The starting design is a nanobody modelled against a bacterial HTH arsR-type domain-containing protein. All structures and outcomes here are computed predictions, not laboratory measurements.

Target: MIKSTAQQFPLSESQIALIARALADSRRFRILIQIGDSEQALPCAEVLKVHPVSAATVSHHTKELERAGLIATLREGKYASFMIQREVLHAYARQLMQI

Starting binder: QVQLVESGGGLVQPGGSLRLSCAASGFTFQITSMNWVRQPPGKGLEWVSGIVAGGGITTYADSVEGRFTIIRDNDKKMVYLQMTSLKTEDTAVYYCAKDKKGRSSSPNGIIILESEGQGTQVTVSS

Numbering is sequential along each chain, with no antibody scheme. Binder Ile111, Leu113 and Ser115 pair backbone to backbone with target Gln7, Thr5 and Lys3. Binder Val52, Ile57 and Thr59 gather around target Phe9, while binder Ile31 rests against target Ala72, Leu74 and Met83. Every swap is made in the binder, starting from the current lead, the best design so far.

## Design 1

Ala53 hydrogen-bonds through its backbone to target Gln85. How should Ala53 to Ser rank against the start?

Result: Below it in predicted binding. The binder has no reliable placement, so the cause is unclear.

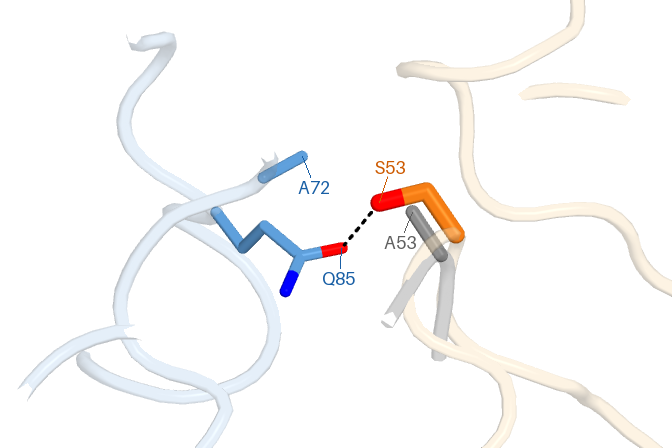
Ala53 to Ser near target Ala72 and Gln85, with the old side chain gray, the new orange and the target blue. The close-ups each come from a single predicted structure, whose polar contacts are dashed; only those that persist from model to model count as bonds in the text.

## Design 2

Arg103 hydrogen-bonds to the backbone of target Gly36, Ser38 and Glu39. Binder Leu113 pairs with target Thr5 and touches Gln7. Does Arg103 to Tyr with Leu113 to Arg make a better binder?

Result: No, a worse one is predicted, with an uncertain pose. Losing arginine's hydrogen bonds or leucine's packing could each be responsible.

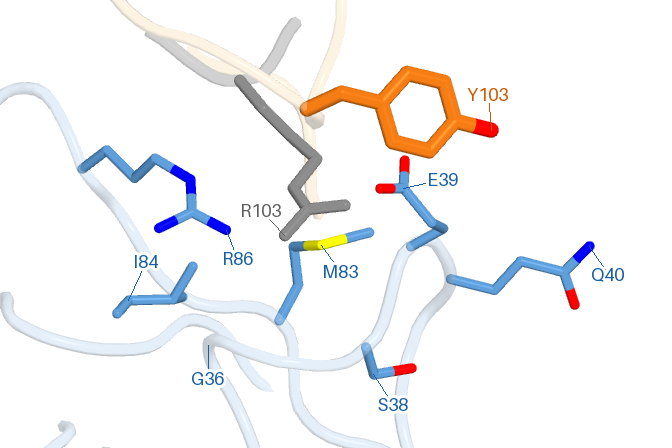
Arg103 to Tyr near target Gly36, Ser38 and Glu39.

## Design 3

Gly109 only grazes target Arg94. How does Gly109 to Trp change binding?

Result: It leaves predicted binding about as is and is not kept. A backbone hydrogen bond to target Arg94 appears, but the large ring seems to find no useful packing.

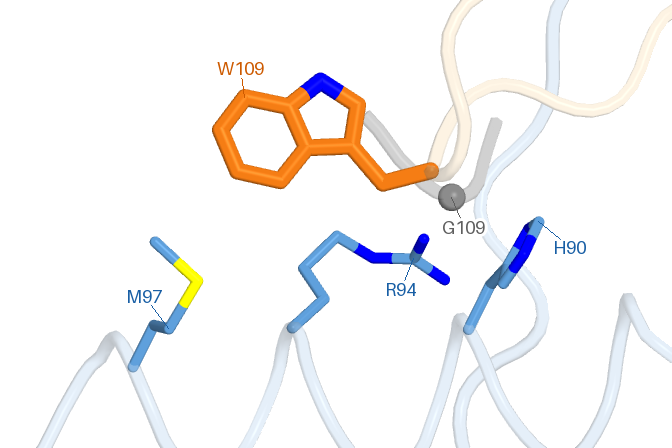
Gly109 to Trp near target His90, Arg94 and Met97.

## Design 4

Ile57 lies against target Phe9, Gln15 and Val88. Where should Ile57 to Gln rank?

Result: Below the current lead in modelled binding. No dependable pose emerges; a long polar side chain may fit this partly greasy patch poorly.

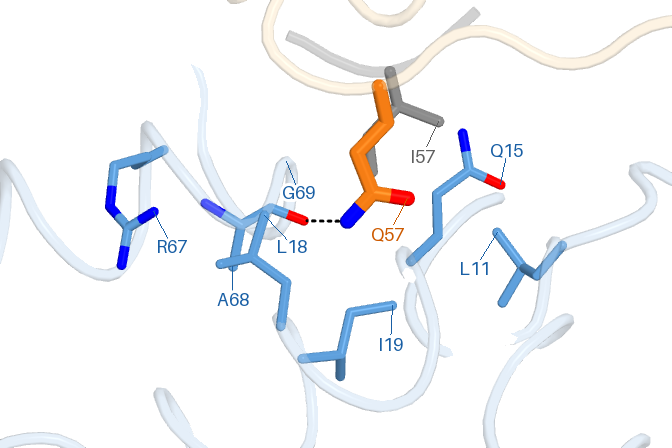
Ile57 to Gln near target Leu11, Gln15 and Leu18.

## Design 5

Ile111 pairs with target Gln7 and touches Glu87. Does Ile111 to Glu improve the binder?

Result: Yes, it is predicted to, and this becomes the current lead. Glu111 keeps both contacts, packs against target Gln7 and hydrogen-bonds to His90. A carboxylate plausibly suits these polar partners, despite the acidic neighbour. Binder Tyr95 also gains a hydrogen bond to target Lys3.

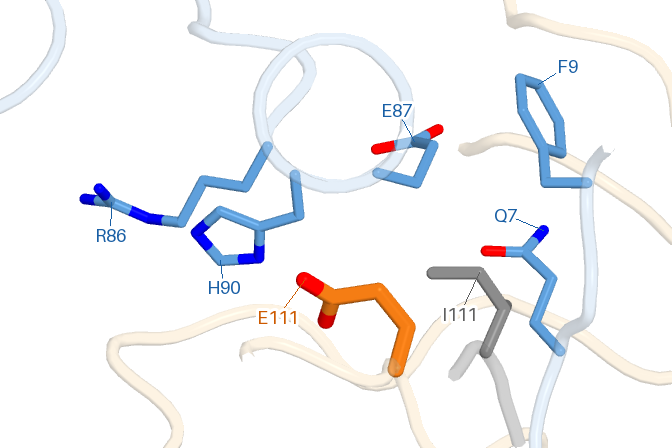
Ile111 to Glu near target Gln7, Glu87 and His90.

## Design 6

Ile57 now touches target Phe9, Leu11, Gln15 and Val88, while binder Asn108 skims target Arg94. How does Ile57 to Asn with Asn108 to Trp change binding?

Result: It sharply erodes predicted binding. The complex is poorly defined, and neither swap can be blamed alone.

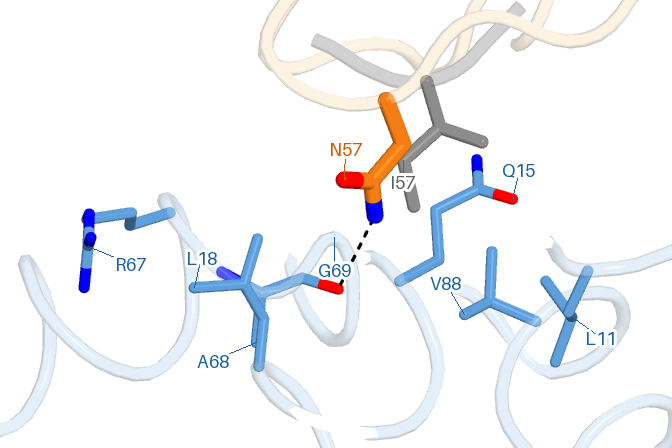
Ile57 to Asn near target Leu11, Gln15 and Val88.

## Design 7

Val52 touches target Phe9, and binder Thr58 scarcely reaches target Gln15. How should Val52 to Phe with Thr58 to Ser rank?

Result: Above the current lead in predicted binding, so both carry forward. Phe52 spans target Phe9, Leu11, Glu87 and Val88, and the Ser58 backbone hydrogen-bonds to target Gln15. The ring may fill hydrophobic space that valine cannot, but the swaps come together and contacts shift elsewhere, including a new backbone bond between binder Gly55 and target Glu66.

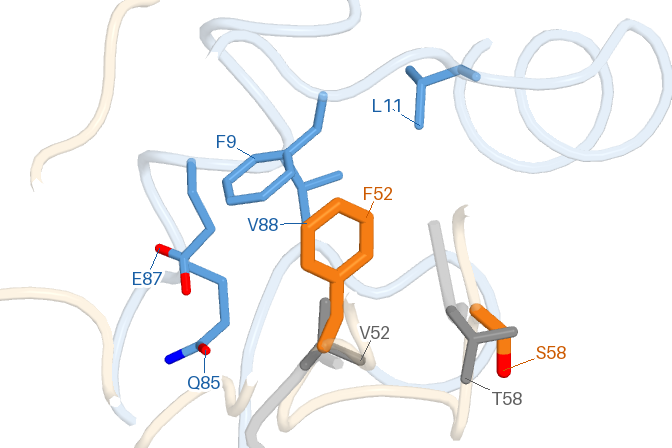
Val52 to Phe and Thr58 to Ser, with target Phe9, Leu11 and Val88.

## Design 8

Arg103 now hydrogen-bonds to the backbone of target Gly36 and lies against the like-charged Arg86. Does Arg103 to Phe make a better binder?

Result: No, a worse one is expected. Phenylalanine finds no lasting contact, so it apparently gives up arginine's interactions for too little in return.

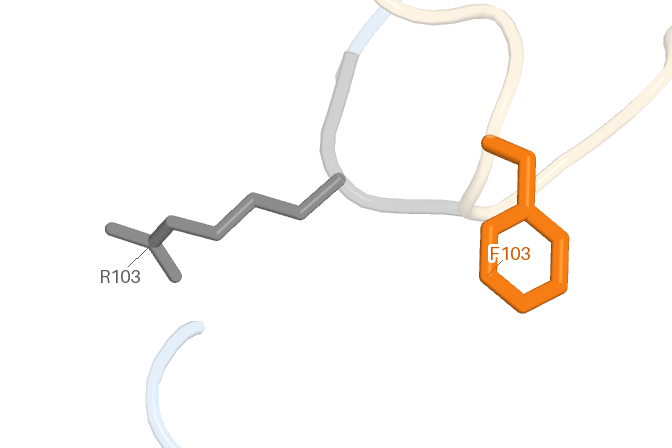
Arg103 to Phe, with the old binder laid onto the new pose and no target residue close enough to draw.

## Design 9

Gly102 brushes target Arg86. Binder Glu111 hydrogen-bonds to target Gln7 and His90 and touches Phe9 and Glu87. What does Gly102 to Lys with Glu111 to Asp do to binding?

Result: It weakens computed binding. Lys102 hardly meets the target, and Asp111 keeps the hydrogen bonds but loses target Phe9. Shorter reach may matter, as may placing lysine near the target's positive Arg86.

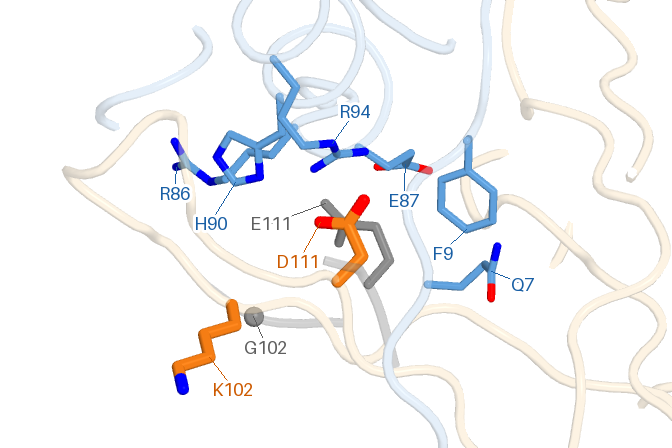
Glu111 to Asp and Gly102 to Lys near target Phe9, Arg86 and His90.

## Design 10

Ile110 rests on target Ala6 and Gln8. Where should Ile110 to Thr rank?

Result: Above the current lead in modelled binding, and it takes over. Thr110 still touches target Ala6 and now hydrogen-bonds to Gln8. Threonine's methyl and hydroxyl probably suit this pairing of nonpolar and polar neighbours.

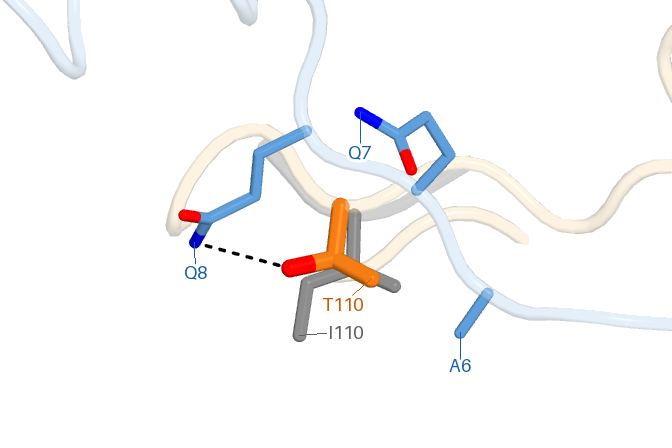
Ile110 to Thr beside target Ala6, Gln7 and Gln8.

## Design 11

Gly54 lightly contacts target Glu66, Gly69, Ile71 and Ala72, and binder Ser106 grazes target His90. Does Gly54 to Phe with Ser106 to Thr improve the binder?

Result: No, a far worse one is predicted, without a settled pose. The ring may crowd a spot suited to glycine, though the threonine could contribute.

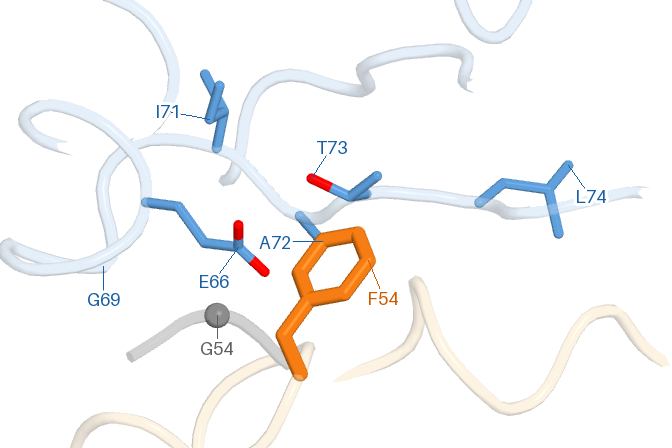
Gly54 to Phe laid onto the earlier design's pose, near target Glu66, Gly69 and Ile71.

## Design 12

Ser33 touches and hydrogen-bonds to target Glu87, and the backbone of binder Asn108 bonds to target Gln8. How does Ser33 to Phe with Asn108 to Arg change binding?

Result: It erodes expected binding. Both hydrogen bonds vanish, and Arg108 makes only glancing contacts. Phe33 meets target Glu87 and Phe9, while binder Phe52 loses target Phe9, suggesting that the two binder rings compete. Either swap could be costly.

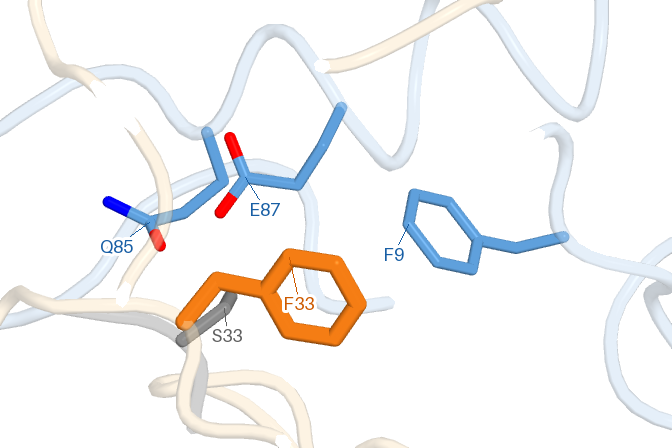
Ser33 to Phe near target Phe9, Gln85 and Glu87.

## Design 13

Ile57 now packs only against target Gln15, and binder Arg103 lies against target Arg86. How should Ile57 to Asn with Arg103 to Ser rank?

Result: Far above the current lead in predicted binding, and both are kept. Asn57 retains target Gln15 and hydrogen-bonds to the backbone of Arg67. Ser103 holds no steady contact but removes a like-charge pairing.

Charge relief alone seems insufficient, since Phe103 offers it too. Asn57 also appears in the much poorer design 6, with another partner swap and before Phe52 covers the hydrophobic patch. Context probably matters, and neither swap earns sole credit.

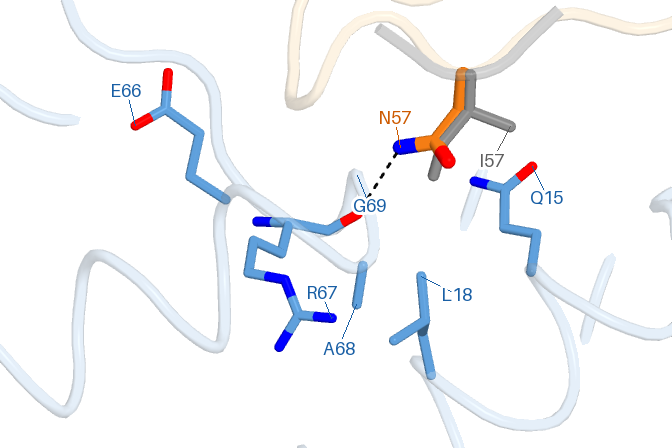
Ile57 to Asn near target Gln15, Leu18 and Arg67.

## Design 14

Leu113 pairs with the backbone of target Thr5 and nestles among Thr5, Gln7 and Phe9. Does Leu113 to Tyr make a better binder?

Result: No, a much worse one is predicted. Its placement is unreliable; tyrosine may be too bulky to sit beside the paired strands.

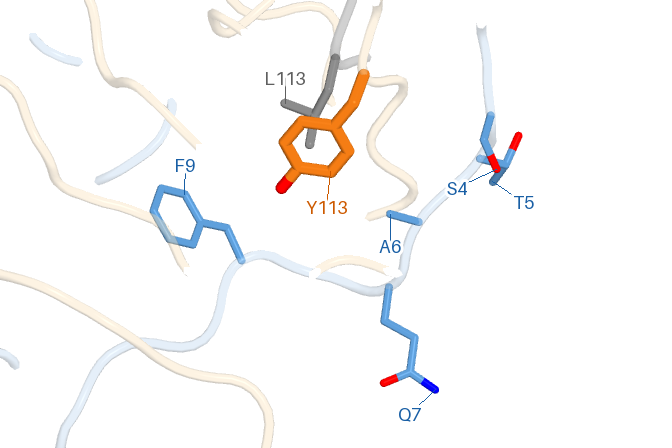
Leu113 to Tyr near target Thr5, Gln7 and Phe9.

## Design 15

Ala53 now just brushes target Ala72 and Gln85. How does Ala53 to Val change binding?

Result: It greatly weakens modelled binding, leaving no clear pose. Since serine also loses here, there may be little room beyond a methyl group.

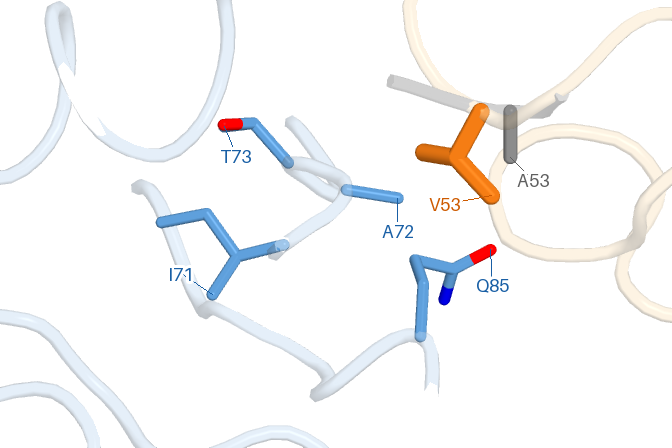
Ala53 to Val laid onto the earlier design's pose, near target Ala72 and Gln85.

## Design 16

Gly54 skims target Glu66, Gly69, Ile71 and Ala72. Binder Thr59 touches target Phe9 and hydrogen-bonds to the backbone of Pro10. Where should Gly54 to Ala with Thr59 to Lys rank?

Result: Far below the current lead in predicted binding, with no trustworthy pose. Losing glycine's flexibility or threonine's contacts could each explain it.

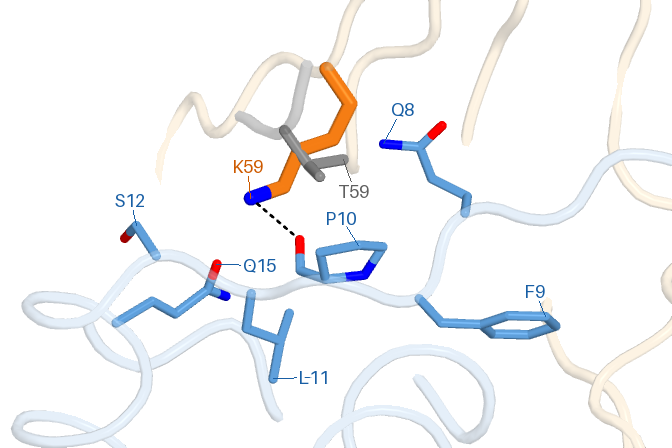
Thr59 to Lys near target Phe9, Pro10 and Gln15.

## What the target favors

Design 13 is the overall best, with predicted binding far better than the start and a confidently modelled interface. It carries Val52 to Phe, Ile57 to Asn, Thr58 to Ser, Arg103 to Ser, Ile110 to Thr and Ile111 to Glu.

Final binder: QVQLVESGGGLVQPGGSLRLSCAASGFTFQITSMNWVRQPPGKGLEWVSGIFAGGGNSTYADSVEGRFTIIRDNDKKMVYLQMTSLKTEDTAVYYCAKDKKGSSSSPNGTEILESEGQGTQVTVSS

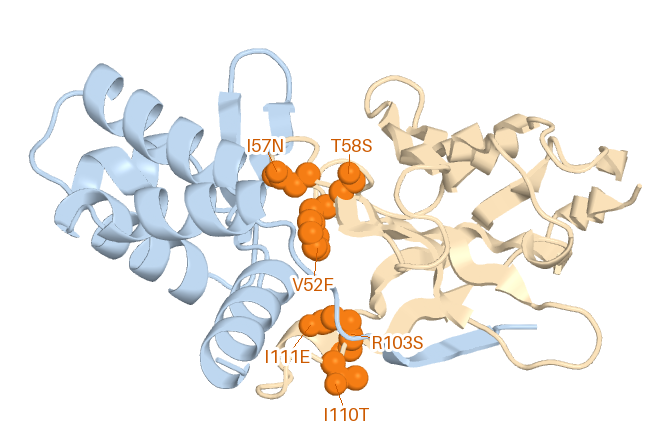
The final complex, with the target pale blue, the binder pale orange and changed side chains as orange spheres.

The predictions favor backbone pairing between binder positions 111, 113 and 115 and the target's N-terminal strand, with leucine at 113. Polar Thr110 and Glu111 each help as single swaps, although the glutamate's bond to target His90 is absent from the final model.

They also favor enclosing target Phe9 with binder Trp47, Phe52, Thr59 and Leu113, while hydrophobic binder Ile31 covers target Ala72, Leu74 and Met83. Small polar side chains at binder positions 33 and 57 supply hydrogen bonds. Phe52 with Ser58, and Asn57 with Ser103, are supported only as pairs.

In the binder, the predictions argue against enlarging Ala53 or putting aromatic rings at 103 or 113. Less certainly, because those swaps come paired, they discourage replacing Gly54, Ser33 or Thr59, adding bulk at 108, and shortening Glu111.